# Nanobody mutations at the surface of a DUF3060 protein

The target was a DUF3060 domain-containing protein from the Brucella/Ochrobactrum group.

Target sequence: MLKIALLAGSLTLLAAPSSFADEQTIEGVGLGREITCTSGDVGIYGAENNVKLKGECGHVTIHGVSHTVTFENARKLSVSGTDNTVSGGATQNLIVEVSNNQVTATLKKGTDPSILEVSGAENIVNVKVDGPSQFDVSGANHQVTWSLAGGSAEPTISISGADNDVTKAE

Starting nanobody, numbered sequentially along the chain: EVQLVESGGGLVQPGGSLTLSCAASGFTLGISVMAWYRQAPGKKRELVAGINTDGSTTYMDSVKGRFTISRDNAKNSVYLQMNSLRAEDTAVYYCAALVYLGGYEFYWGQGTLVTVSS

Structure prediction before any mutation:
């Protein structure tokens, strides 16, 4: 069927070369990319990718080894794998798992309280809390440091596992 | 089952050459991102070279111009040609693959030892 060739744009959504409505996937080793989000999802897979995310992203998935990622806004940020470095602005939900990841972000509530989930081993997470939030830290040897944006309530914190350090910064 | 099997390591003099091979099974190599890593004693595992699905390559700075990654999709294999070897290239070399099997996962071989010694 040649319906994508019909170019009847009002009835069929045709993806632009840069996908803004669907997930943009970066799959590679040693890639450098700058992506401007307009609510879309981004997936970063592989190793050693250096990615700059601008604008308002949906769900950002970072999976693999030794990625370096910066972002401005993400509805949800999932970091899994090993030795990833992620830093940026604000997210409503932050998931950090597997090992040795370093993540810095602001937790900013949306409709619901923001969520921080940390699991696996030896992750380093630094967050500024802006609004109601919940932390769930499990696994081993994590270092979670948090601070409050002015007037914010302290997070509700659940800690399990071994040797996890969850500390309020001054 | 995903398997990566490295071969071709050995003892070589400075200035010499080796070709490492990685035979892949359990996935189609030509639609996967492939890489070579190495780990010297007491050091972290580091990326040496990678080859993306579109054929683009990346290399760590210290090996540029000396090492070449390539693949043969018909043999489901990836190679590392190492020329002008130096003592600091001594390490265990690992083949790695980013494979999509209901999700992306990074797989590692068992490694092959390269020793560069005068």
């Amino acid at each position: 069927m040649l319906k994508i060739a019909l170019l009847a744009g009002s009835l069929t959504l045709l993806a632009a070369p840069s996908s803004f409505a669907d997930e943009q996937t970066i799959e590679g080793v040693g890639l450098g990319r700058e992506i401007t989000c307009t609510s879309g999802d981004v997936g970063i897979y592989g190793a050693e990718n250096n990615v700059k995310l601008k604008g308002e992203c949906g769900h950002v998935t970072i999976h693999g080894v030794s990625h370096t990622v910066t972002f401005e806004n993400a509805r949800k940020l999932s970091v899994s794998g090993t030795d990833n470095t992620v830093s940026g602005g604000a997210t409503q939900n932050l998931i950090v798992e597997v090992s040795n990841n370093q993540v810095t972000a602001t937790l900013k509530k949306g409709t619901d309280p923001s969520i921080l989930e940390v699991s696996g081993a030896e992750n380093i997470v630094n967050v500024k809390v802006d609004g109601p939030s919940q932390f769930d830290v499990s696994g081993a040897n994590h270092q979670v440091t948090w601070s409050l944006a002015g007037g914010s309530a302290e997070p509700t914190i659940s800690i399990s596992g071994a040797d996890n350090d969850v500390t309020k910064a001054e | 089952e995903v398997q990566l099997v490295e071969s071709g390591g050995g003892l070589v003099q400075p200035g010499g050459s080796l070709t490492l091979s990685c035979a892949a099974s359990g996935f189609t190599l030509g639609i996967s991102v492939m890489a070579w890593y190495r780990q010297a004693p007491g050091k972290k595992r580091e990326l040496v070279a990678g080859i993306n699905t579109d054929g683009s390559t990346t290399y760590m700075d210290s090996v540029k111009g000396r090492f070449t990654i390539s693949r043969d999709n018909a043999k489901n294999s990836v190679y590392l040609q190492m020329n002008s070897l130096r003592a600091e290239d001594t390490a265990v070399y690992y083949c790695a693959a980013l494979v999509y099997l209901g999700g992306y996962e990074f797989y590692w071989g068992q490694g092959t030892l390269v020793t560069v010694s005068s």

All structures and binding effects described here were predicted by computer, and none was measured experimentally.

## The binding loops along target E27 and H63

Round 1 made the mutation E105->G in the binder's CDR3, and the predicted change in binding was an increase over the starting design. Both glutamate and glycine only grazed target H63. Elsewhere, binder Y37 gained a hydrogen bond to target E48, binder T58 lost contact with target G30, and the backbone of binder Y104 lost its hydrogen bond to target H63. Removing a negative charge near an acidic surface may have helped, as may glycine's flexibility. This variant became the baseline, the design on which further mutations were made.

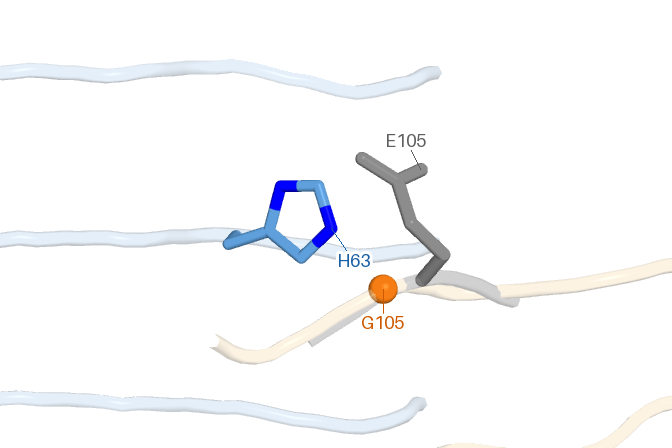
E105->G beside target H63, with the old side chain in gray, the new residue in orange and the target in blue. Here and below, any dashes link polar atoms that lie close in one sampled model; the text follows the consensus of the predictions, so the two can differ.

Round 2 tested T53->V in CDR2, and the variant's predicted affinity was similar to the baseline's. Threonine and valine have nearly the same shape, and each made only glancing contact with target E27, so the hydroxyl apparently contributed little. The baseline kept T53.

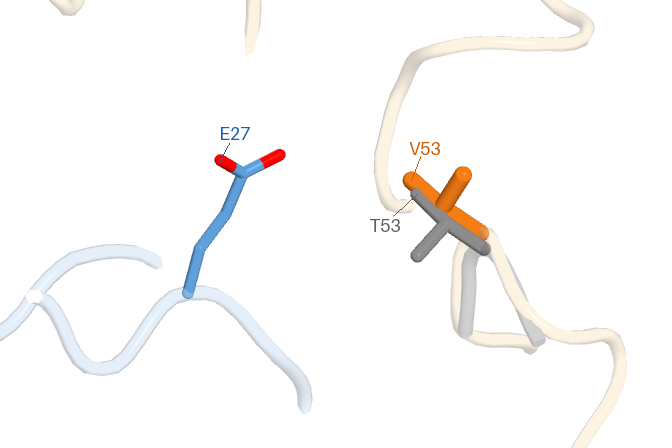
T53->V beside target E27.

In round 3 the binder took on Y104->F in CDR3, and its engagement with the target was predicted to be severely impaired. The tyrosine had hydrogen-bonded to target E27 while lying against target E27 and Y45, both in strands. With phenylalanine, the binder could not be placed reliably. Since only the hydroxyl was removed, its bond to the carboxylate was probably an important anchor. Y104 stayed.

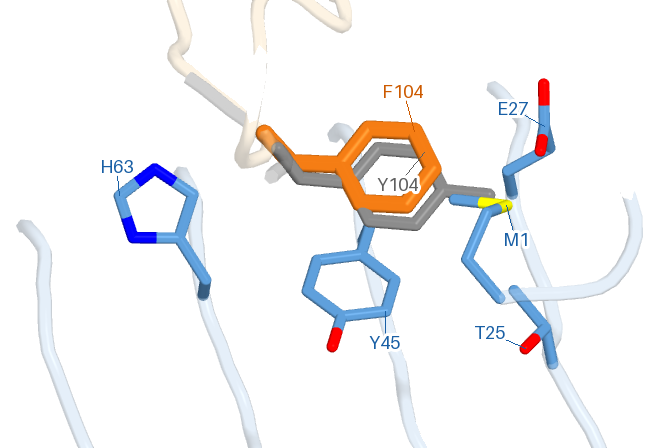
Y104->F with target T25, E27, Y45 and H63 among the residues drawn.

Round 4 introduced V33->P in CDR1, and the computed effect was an increase in binding. Valine had contacted target E27, G28 and V29, whereas proline rested on G28 alone. However, binder A35 now met target V29, and binder T58 regained target G30. The compact, rigid ring may have let its neighbors settle closer to the strand. V33->P joined E105->G in the baseline.

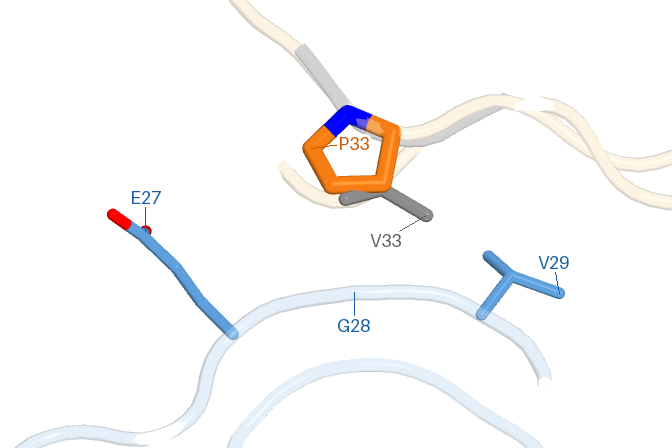
V33->P near target E27, G28 and V29, with the old binder laid onto the new pose.

## CDR2 and CDR3 at target V29 and Y45

The round 5 variant, N52->T in CDR2, had far lower predicted affinity than the baseline. Asparagine had sat against target G28 and hydrogen-bonded to the backbone of target V29. The variant gave no dependable model of the complex. Threonine is also polar, but its shorter, branched side chain may have been unable to reach that backbone. It was discarded.

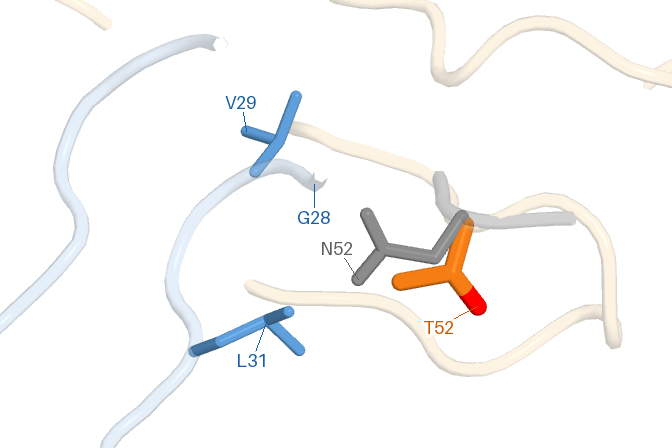
N52->T laid onto the earlier design's pose, with target G28, V29 and L31.

With L98->I in CDR3 in round 6, engagement was expected to be greatly impaired. Leucine had spanned target E27, Y45 and G46. Isoleucine kept only G46, and a new contact between binder P33 and target E27 did not compensate. The two side chains have the same size and similar hydrophobicity, so shape was the likely cause: leucine branches farther from the backbone. The baseline retained L98.

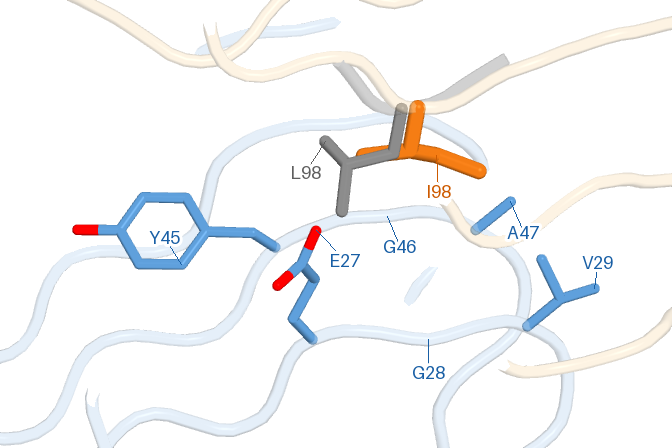
L98->I among target E27, G28, V29, Y45, G46 and A47.

Round 7 combined N52->Q + T58->V in CDR2, for a predicted decrease in binding. Glutamine preserved the hydrogen bond to the target V29 backbone but leaned on target L31 in place of G28. Valine kept threonine's contact with target G30 and lost the one with V29. Binder Y37 gained packing against target E48, while binder F106 lost target V65. The effects of the two mutations could not be separated here, and the pair was not kept.

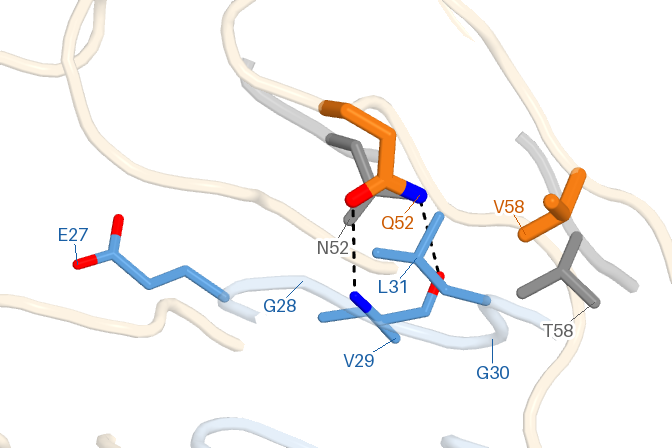
N52->Q + T58->V along target residues E27 to L31.

In round 8, variant N52->F + G105->S fell far below the baseline in predicted affinity. No trustworthy bound arrangement emerged. A phenyl ring could not supply asparagine's hydrogen bond to the target V29 backbone, and serine might have restricted CDR3 where glycine had skimmed target H63. Either could have contributed, and both were dropped.

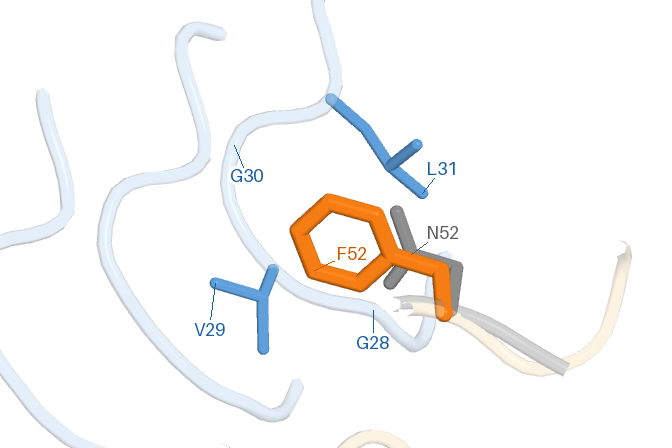
N52->F laid onto the earlier design's pose, with target G28, V29, G30 and L31.

When the binder received T58->S + L98->V in round 9, its modelled engagement was heavily impaired. Serine exchanged threonine's packing against target V29 and G30 for a hydrogen bond to the V29 backbone. Valine held target G46 but lost E27 and Y45, while binder P33 picked up target E27. The resemblance to L98->I suggested that position 98 was responsible, though serine's share was unknown. The baseline did not change.

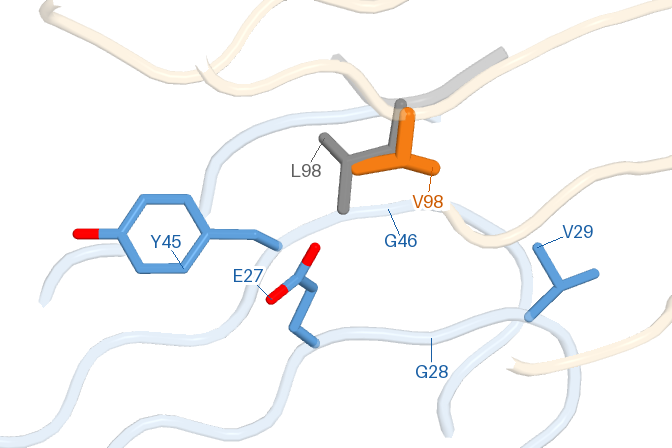
L98->V among target E27, G28, V29, Y45 and G46.

## The aromatic residues of CDR3

Round 10 paired A35->F + F106->S, and the computed result was a large decrease in binding. In CDR1, the small A35 had touched target V29, while binder F106 had covered target loop residues G46, A47 and V65. The variant's position on the target was too uncertain to interpret. Crowding at 35 and loss of hydrophobic cover at 106 were both plausible causes, and neither mutation went forward.

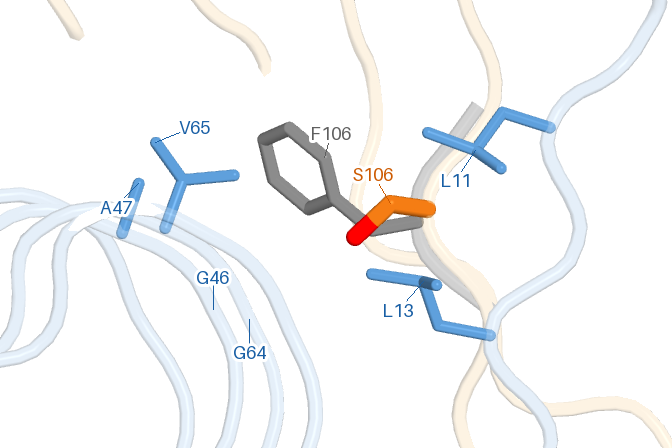
F106->S laid onto the earlier design's pose, with target residues including G46, A47, G64 and V65.

The round 11 variant, Y104->M + Y107->H, had much lower expected affinity than the baseline. In the baseline model, binder Y104 hydrogen-bonded to target E27, lay against E27 and Y45, and again showed its backbone bond to target H63. Binder Y107 had no consistent target contact. The variant yielded no reliable complex. Losing the hydroxyl and ring at 104 was a possible cause in line with round 3, but histidine could also have mattered. Both tyrosines stayed.

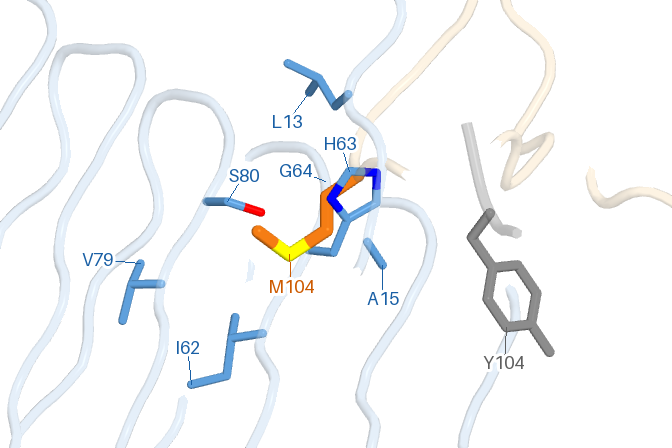
Y104->M laid onto the earlier design's pose, with target residues including I62, H63 and G64.

Given Y107->V alone in round 12, the binder was predicted to engage far more weakly. Neither residue made lasting contact with the target, yet the binder shifted and its F106 lost target V65. Direct contacts at 107 did not explain this, although the tyrosine may have supported the shape of CDR3. The mutation was rejected.

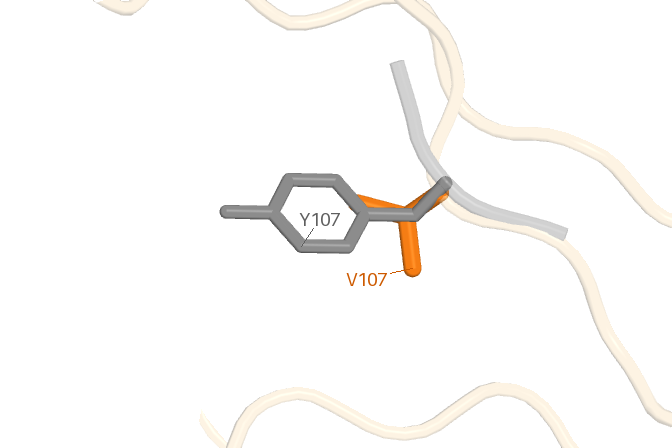
Y107->V with the old binder laid onto the new pose and no target residue near enough to draw.

## Around the target segment from E27 to L31

Round 13 tested N52->F by itself, and predicted binding showed a large decrease. As in round 8, the binder found no convincing placement, so this mutation was sufficient without G105->S. The likely reason was that a bulky ring had replaced the amide that bonded to the target V29 backbone. N52 remained.

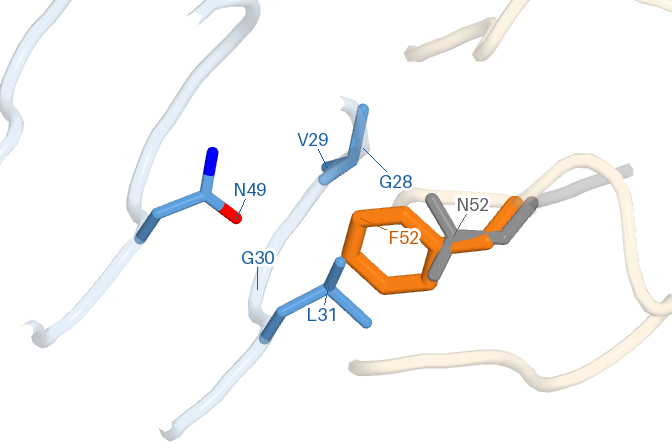
N52->F laid onto the earlier design's pose, with target G28, V29, G30, L31 and N49.

In round 14, variant L98->N had lower computed affinity than the baseline. Asparagine hydrogen-bonded to target E27 and the G46 backbone and still rested against G46, but it lost leucine's packing against target E27 and Y45. Binder P33 again gained target E27. The new bonds may explain why the loss was milder than with isoleucine, but they apparently could not replace leucine's fit. L98 was kept.

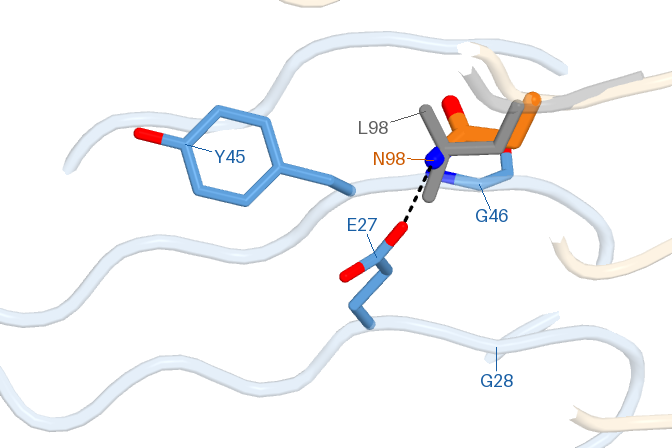
L98->N among target E27, G28, Y45 and G46.

In round 15 the binder took on I31->Y + T58->V, and its engagement was predicted to be enhanced. Position 31 in CDR1 had no stable target contact before or after. Valine at 58 kept both target V29 and G30, and binder Y37 added packing against target E48. A fully nonpolar side chain may have suited target V29, but neither mutation was tested alone. The result also suggested that glutamine, or its pairing with valine, had been the difficulty in round 7. Both mutations entered the baseline.

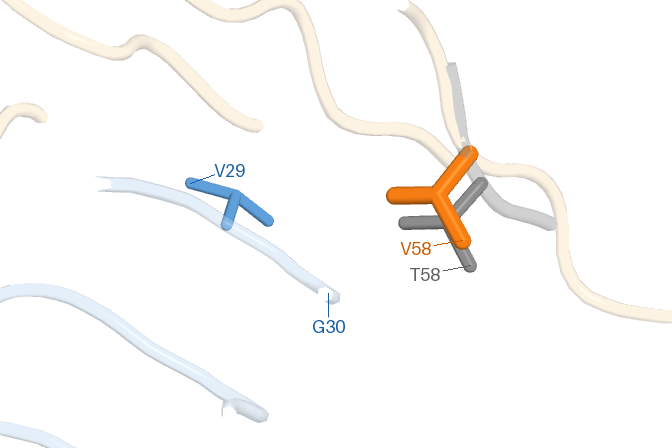
T58->V beside target V29 and G30.

## The whole interface

The best design carried I31->Y + V33->P + T58->V + E105->G. Its predicted binding was far better than that of the starting design, and its interface was modelled with moderate confidence.

Final sequence: EVQLVESGGGLVQPGGSLTLSCAASGFTLGYSPMAWYRQAPGKKRELVAGINTDGSTVYMDSVKGRFTISRDNAKNSVYLQMNSLRAEDTAVYYCAALVYLGGYGFYWGQGTLVTVSS

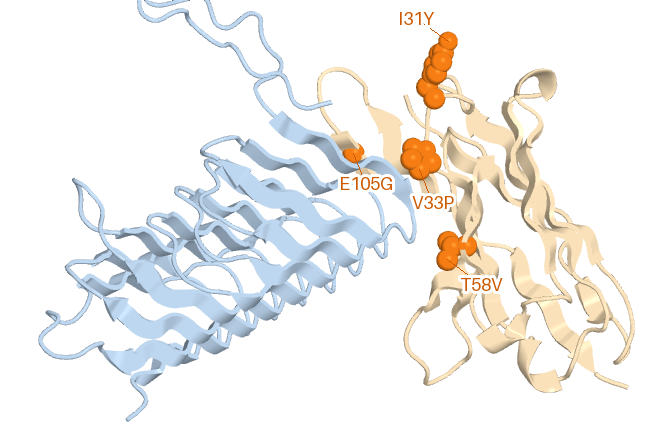
The final complex, with the target in pale blue, the binder in pale orange and the side chains that differ from the start as orange spheres.

The predictions favored a binder with precisely placed hydrogen bonds: Y104 to target E27, N52 to the target V29 backbone, and framework Y37 to target E48. Around these they favored close nonpolar packing, with leucine at 98 reaching target E27, Y45 and G46, and F106 covering target G46, A47 and V65. Binder P33 sat on target G28, binder A35, L47 and V58 surrounded target V29, and binder W108 met target V65. Glycine was preferred to glutamate at 105, and tyrosine to valine at 107, despite little or no direct contact.

The changes to avoid, by the same predictions, were removing the hydroxyl at 104, putting a short branched or bulky aromatic residue at 52, and replacing leucine at 98 with a side chain that was polar or branched next to the backbone. Enlarging A35 while shrinking F106 was also disfavored. Across these rounds, extra hydrogen bonds did not make up for lost packing against target E27 and Y45.